Tuning a minibinder against a polyketide cyclase family protein

We start with a helical minibinder of 80 residues, lying across the strands of a Cyanidiaceae protein from the polyketide cyclase / dehydrase and lipid transport family.

The target reads: MPTATYSTLIHADFDDIWGMLLDKVQQPQKWMPGVERVELSEVGASNPSSNSEKWERCVWFQDGSLVRERITIDEANRAIVVEPLNDQRYTGYVSTVLLRCPVAGHALGAHVLVRTLDFRAKRRLTDEEIAQGEVMASKVKESILALKYEAESHEEGGG

The starting binder reads: DDDIEERAEEILNKFFQKLKQKLRGKSARYLFIAIKLFSNEFFFKFIDPVLKITNEDEIDDRLEKYLKEVEKVLDDLKDD

Predicted structure:
Amino acid sequence: MPTATYSTLIHADFDDIWGMLLDKVQQPQKWMPGVERVELSEVGASNPSSNSEKWERCVWFQDGSLVRERITIDEANRAIVVEPLNDQRYTGYVSTVLLRCPVAGHALGAHVLVRTLDFRAKRRLTDEEIAQGEVMASKVKESILALKYEAESHEEGGG
Amino acid sequence: DDDIEERAEEILNKFFQKLKQKLRGKSARYLFIAIKLFSNEFFFKFIDPVLKITNEDEIDDRLEKYLKEVEKVLDDLKDD
Repeated sequence: MPTATYSTLIHADFDDIWGMLLDKVQQPQKWMPGVERVELSEVGASNPSSNSEKWERCVWFQDGSLVRERITIDEANRAIVVEPLNDQRYTGYVSTVLLRCPVAGHALGAHVLVRTLDFRAKRRLTDEEIAQGEVMASKVKESILALKYEAESHEEGGG
Repeated sequence: DDDIEERAEEILNKFFQKLKQKLRGKSARYLFIAIKLFSNEFFFKFIDPVLKITNEDEIDDRLEKYLKEVEKVLDDLKDD
């Protein structure tokens, strides 16, 4: 069962980090190869929750495949959850949470980003499907470090 | 400090990996609530004291004690 969690420190403006997280979710064609079309539709509009928004994201790839996911954006807690809707292999989620450093001048001087993948099989999986799941889990660390390095490179003039 | 940052990152990873193990099979909502409840106290009650400790067994003991406090808070939650 593929599961992974990784956390890192990011020395960048809190709101800039959050904006990058939102951009990656809302504009996957900028970050993913082979995307032909993206559609976001608000889901659960009857829930007047001030704590989160729910969307369905449809990504059509040039190879004809379609990925459907539920996206939960919790602005108050700075959390994003992505859940597969049409994956025949796995159910579960990938979450990303941004924690604000609580005080200026804290010894860390950095904010915390935590990403977690927690999938479980919906049926018996082939060996290849198990290996694909492990590849997905292995990319959690890479993805969060890539965002860290991008965000920190934009801070060179901040002083 | 680079040394402080490396230690903090290692400790954070150990904490969140253990938290994920305790929340295995729970909805993402449990993870949100756990992280939210600890964001304000986590740095003062856990990170700051632990960064001053050099003994790895003492660090592990404090991790488990803090995770037990997390579990007490989570025990009252309902899975939606």

Helix 1 follows the target's strand around T5 and S7, helix 2 covers its V81, V97 and L99, and helix 3 meets its loop around P102. Every structure and outcome here is computed; nothing has been measured. We compare each mutant with the parent, the best design so far.

E9→S/F32→Q yields a binder predicted to grip just as firmly as the parent. Serine gives up a hydrogen bond to the target's T8, and glutamine only grazes the target's A79 and V81, where the ring rested. Neither original side chain seems essential, and the parent stays.

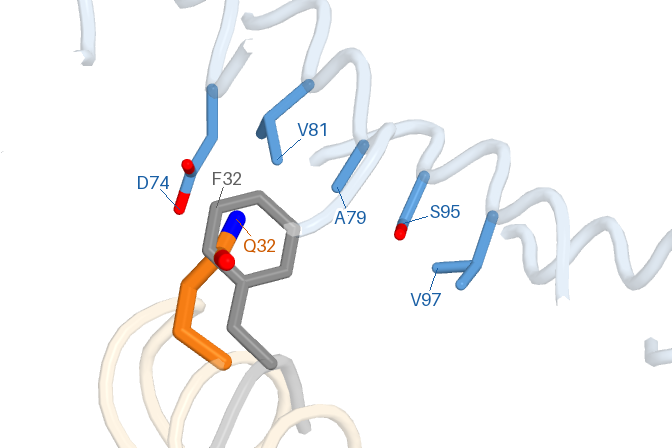
F32→Q near target A79 and V81, with the old side chain gray, the new one orange and target residues blue. In every panel, a dashed line is a polar contact in that particular model; some don't hold up in repeat predictions, and the text doesn't count them.

For F16→T/I35→L, predicted affinity is higher, and this becomes the parent. In helix 1, threonine replaces a bulky ring with a hydrogen bond to the target's S7. In helix 2, leucine keeps the target's V97 and L99 and reaches V114, which the ring used to cover. The two may complement each other.

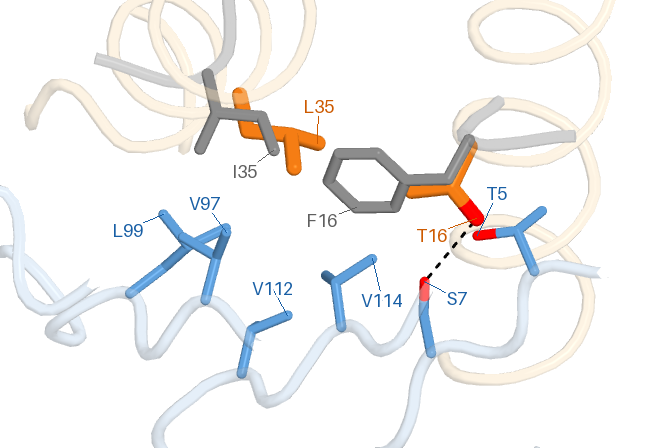
F16→T and I35→L among target S7, V97, L99 and V114.

The predicted consequence of T16→Q/G25→R/F32→R/F44→I is greatly weakened binding. Q16 loses the bond to the target's S7, R25 finds no steady partner, and I44 largely lets go of the target's P102 loop. R32 gains a salt bridge to the target's D74, apparently too little to compensate.

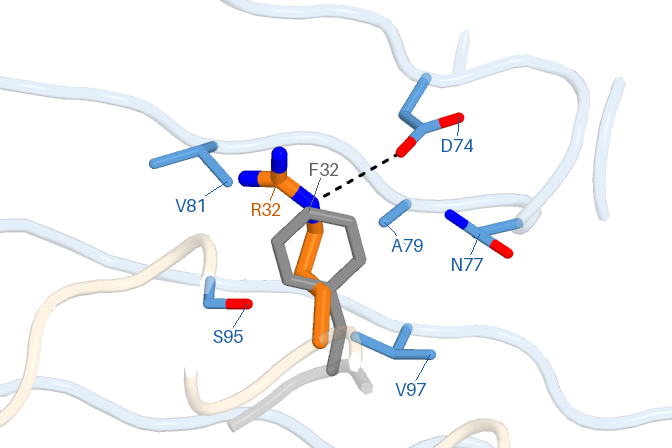
F32→R beside target D74, A79 and V81.

We drop T16→D/D48→G, which is predicted to bind far worse. Aspartate also loses the bond to the target's S7, and a charge may be costly so near the target's greasy V114. D48 was hardly in contact, though glycine could destabilize helix 3.

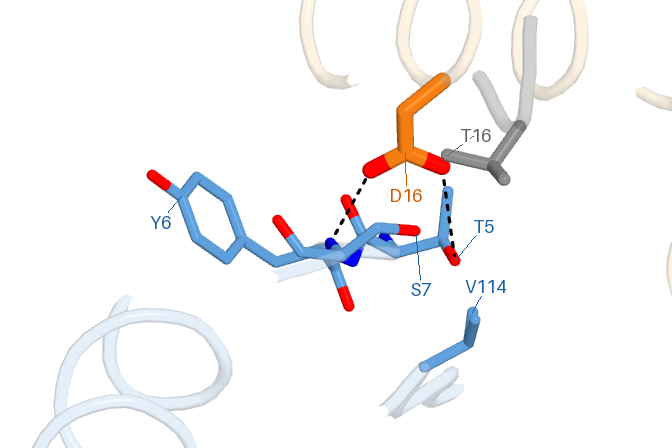
T16→D near target T5, S7 and V114.

E9→L/F32→L/L35→K/L51→N makes a much worse binder in the prediction. Leucine at 9 cannot make the glutamate's hydrogen bonds, while positions 32 and 51 lose contact. Lysine at 35 withdraws from the target's V97 and V114, a hydrophobic patch ill suited to a charge. Any of these could contribute.

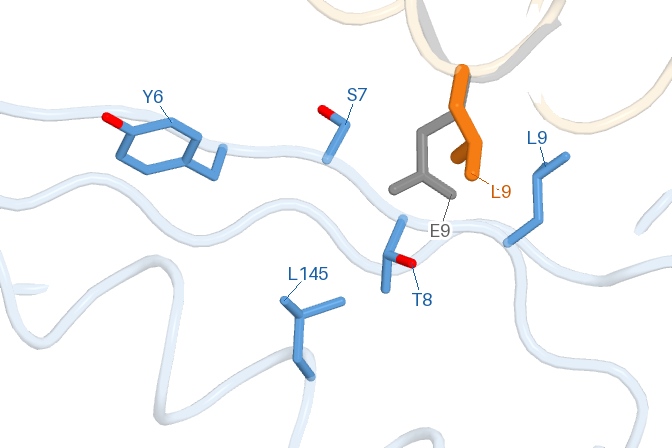
E9→L beside target Y6, T8 and L9.

The modelled complex suggests that E9→D/A28→R/E41→Q/L51→V loosens binding. The shorter aspartate still bonds to the backbone of target L9 but no longer to Y6 or T8, and V51 falls away from the target's L108. R28 adds a salt bridge to the target's E83, and position 41 makes no steady contact either way. We keep the parent.

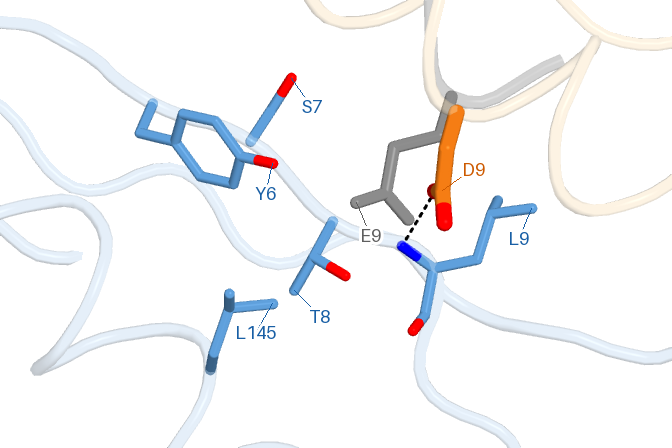
E9→D beside target Y6, T8 and L9.

K20→H/F32→I/S39→E/K45→D yields a binder predicted to grip more firmly, so we carry all four mutations forward. H20 trades a salt bridge with the target's D118 for a hydrogen bond, and I32 settles against the target's N77 and A79. In the loop after helix 2, E39 reaches the backbone of target R100. D45 stays off the interface. We cannot single out one cause.

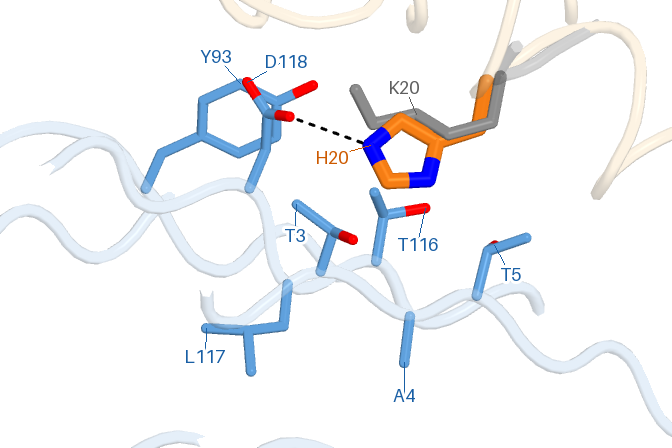
K20→H among target T5, T116 and D118.

With I4→V/E9→Q/R24→D/E39→D, predicted affinity is lower. R24, in the loop after helix 1, formed a salt bridge with the target's D118; aspartate puts like charges together instead. D39 seems too short to reach the backbone of target R100. Q9 keeps its bond to target T8 but loses those to Y6 and L9, and position 4 remains peripheral.

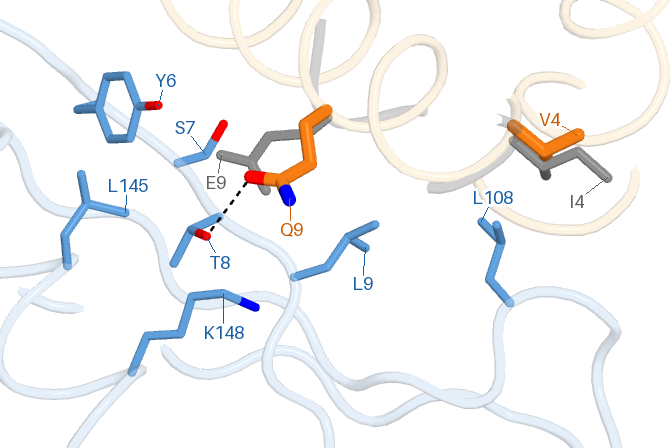
E9→Q and I4→V with target T8, L9 and L108.

E5→Y/N13→T/F43→D preserves predicted binding, so the parent stays. Tyrosine loses the salt bridge to the target's K148 but hydrogen-bonds to its H106, and T13 keeps the bond to the backbone of target S7. D43 abandons the target's P102, L108 and V112, so that packing is either dispensable or offset by the gains.

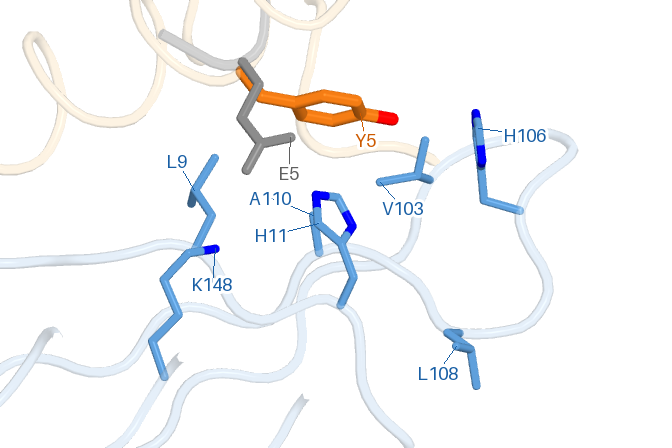
E5→Y among target H11, H106 and K148.

The L31→Q/F43→T mutant brings no predicted gain or loss. Glutamine in helix 2 still lies against the target's T116 and now hydrogen-bonds to it and to the target's Y93 and S95, so this spot seems to accept a polar group. Again, position 43 sheds most of its packing without obvious cost.

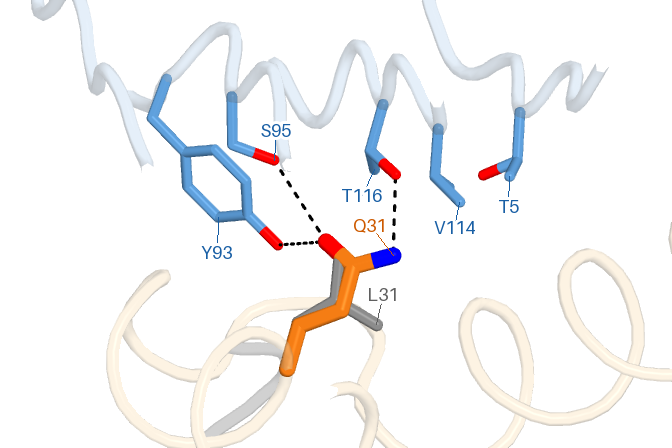
L31→Q among target Y93, S95 and T116.

A8→V/A28→V/V50→L makes a better binder in the prediction and becomes the parent. V8 keeps the target's L108 and adds its L9. V28 sits on the target's V81 and Y93, as alanine did, while L50 has no steady contact. A little more hydrophobic bulk plausibly fills the interface more snugly.

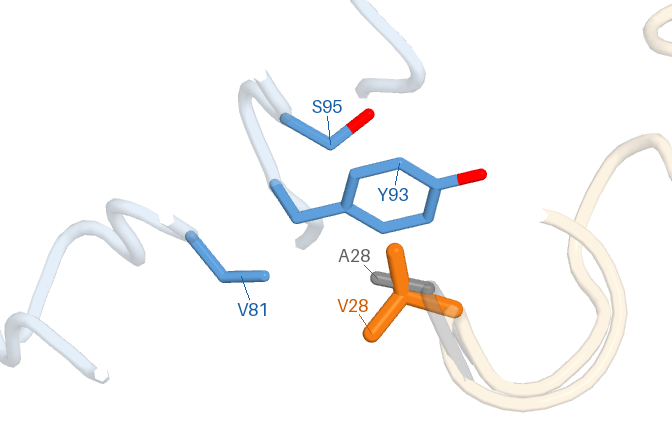
A28→V against target V81 and Y93.

The model suggests that Q17→W/E39→W/E41→R/F44→Y loosens binding. W17 loses the hydrogen bond to the backbone of target T5. W39 keeps its backbone bond and gains packing, but nearby the binder's K36 loses hold of the target's L98 and L99. Y44 shifts from target H106 to V103, and R41 has no partner. Bigger rings may simply fit less well here.

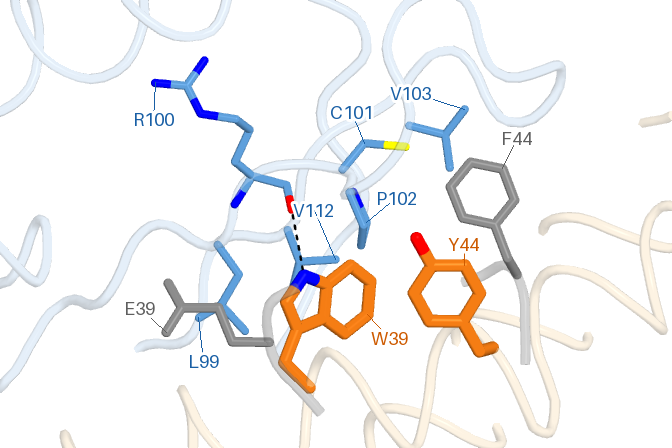
E39→W and F44→Y near target L99, P102 and V103, with the old binder laid onto the new pose.

D3→E/E41→H/F43→L/D48→E yields a binder expected to grip as firmly as the parent, which we retain. Leucine takes over the ring's contact with the target's C101 and adds its V112. The other positions had little or no contact to lose.

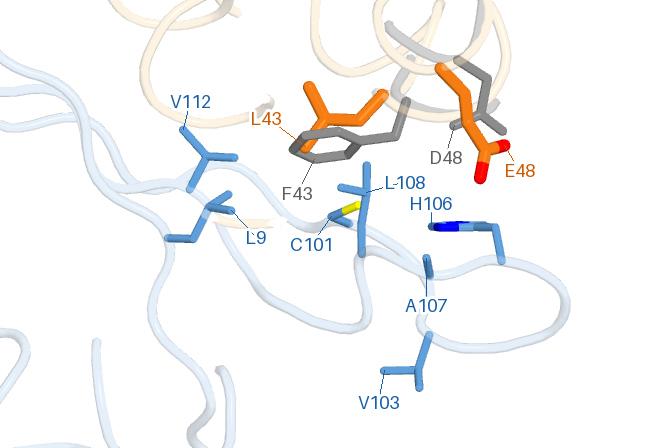
F43→L and D48→E near target C101, H106 and V112.

For G25→K/L35→Y/E39→Q, predicted affinity is lower. Lysine loses the backbone hydrogen bond that glycine made to the target's D118, perhaps because the loop needs glycine's flexibility. Tyrosine no longer touches the target's V97. Q39 keeps the glutamate's contacts, making it the least likely culprit.

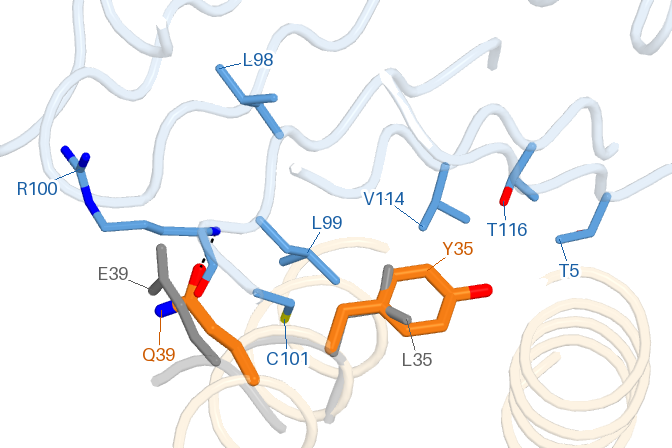
E39→Q and L35→Y near target L99, R100 and V114.

The predicted consequence of P49→E/L74→H is weakened binding. Neither position, in helices 3 and 4, has steady target contact before or after, so the contacts offer no explanation. An effect on the binder's own fold is possible.

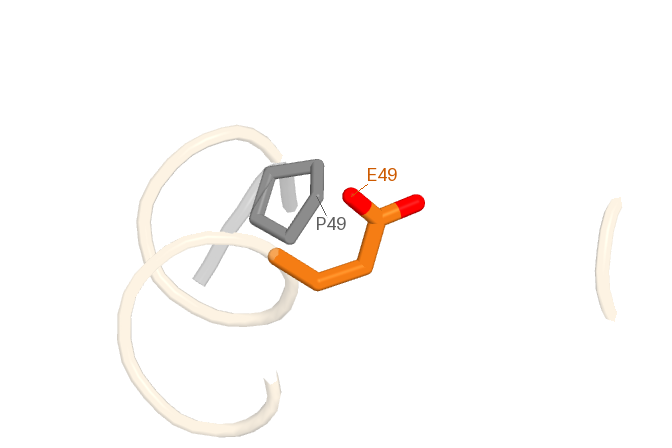
P49→E, with the old binder laid onto the new pose and no target residue close enough to draw.

With Q17→N/F43→L, the prediction is no gain and no loss. Asparagine still touches the target's T5 but drops the backbone hydrogen bond, which suggests that bond is optional. Leucine again stands in for the ring against the target's C101.

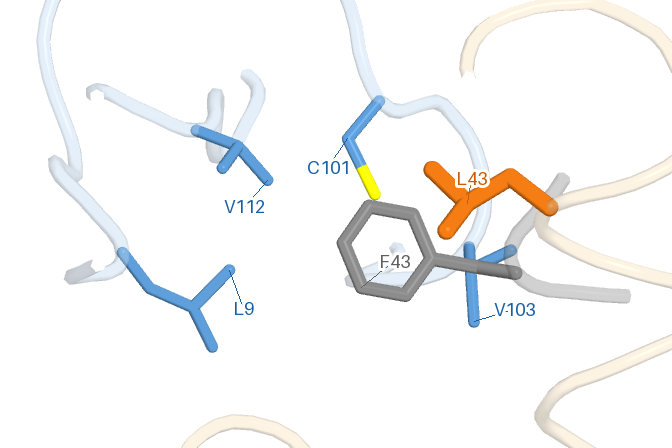
F43→L beside target C101 and V112.

N40→K/F43→L/F44→L brings no predicted change in binding, and the parent stays. Loop position 40 loses only a glancing contact. Both leucines rest on the target's P102, with L44 exchanging target H106 for A104, so this loop does not appear to need aromatic partners.

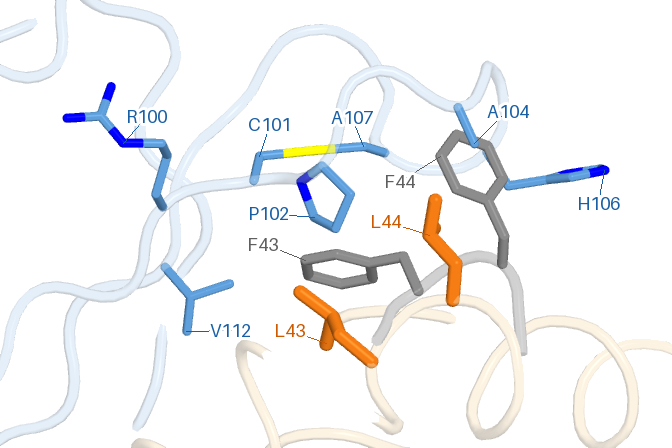
F43→L and F44→L near target P102, A104 and H106.

The best design overall therefore carries A8→V/F16→T/K20→H/A28→V/F32→I/I35→L/S39→E/K45→D/V50→L. It is predicted to bind far better than the start, with a confidently modelled interface.

Its sequence is: DDDIEERVEEILNKFTQKLHQKLRGKSVRYLIIALKLFENEFFFDFIDPLLKITNEDEIDDRLEKYLKEVEKVLDDLKDD

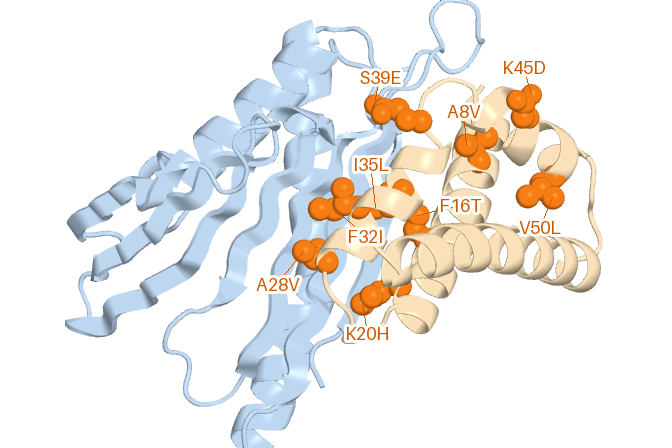
The final complex, with the target pale blue, the binder pale orange and side chains that differ from the start as orange spheres.

So what does this target want? Mutations always came in groups, so each preference is an inference. Along the target's strand from T5 to L9, the predictions favor hydrogen bonding from the binder's E9, N13 and a small, neutral T16. Around the target's D118, they favor the binder's H20, a positive R24 and glycine at 25.

On the hydrophobic patches, the predictions favor modest aliphatic side chains: V8 against target L9 and L108, V28 against target V81 and Y93, I32 against target A79, and L35 across target V97, L99 and V114. Position 39 seems to need enough length to reach the backbone of target R100. Position 43 is forgiving, and 31 accepts glutamine.

What the predictions discourage is an acid at 16 or 24, glutamine at 16, a charge or large ring at 35, and replacing G25. They also caution against assuming that an extra salt bridge will rescue a design, or that a residue away from the interface is free to change.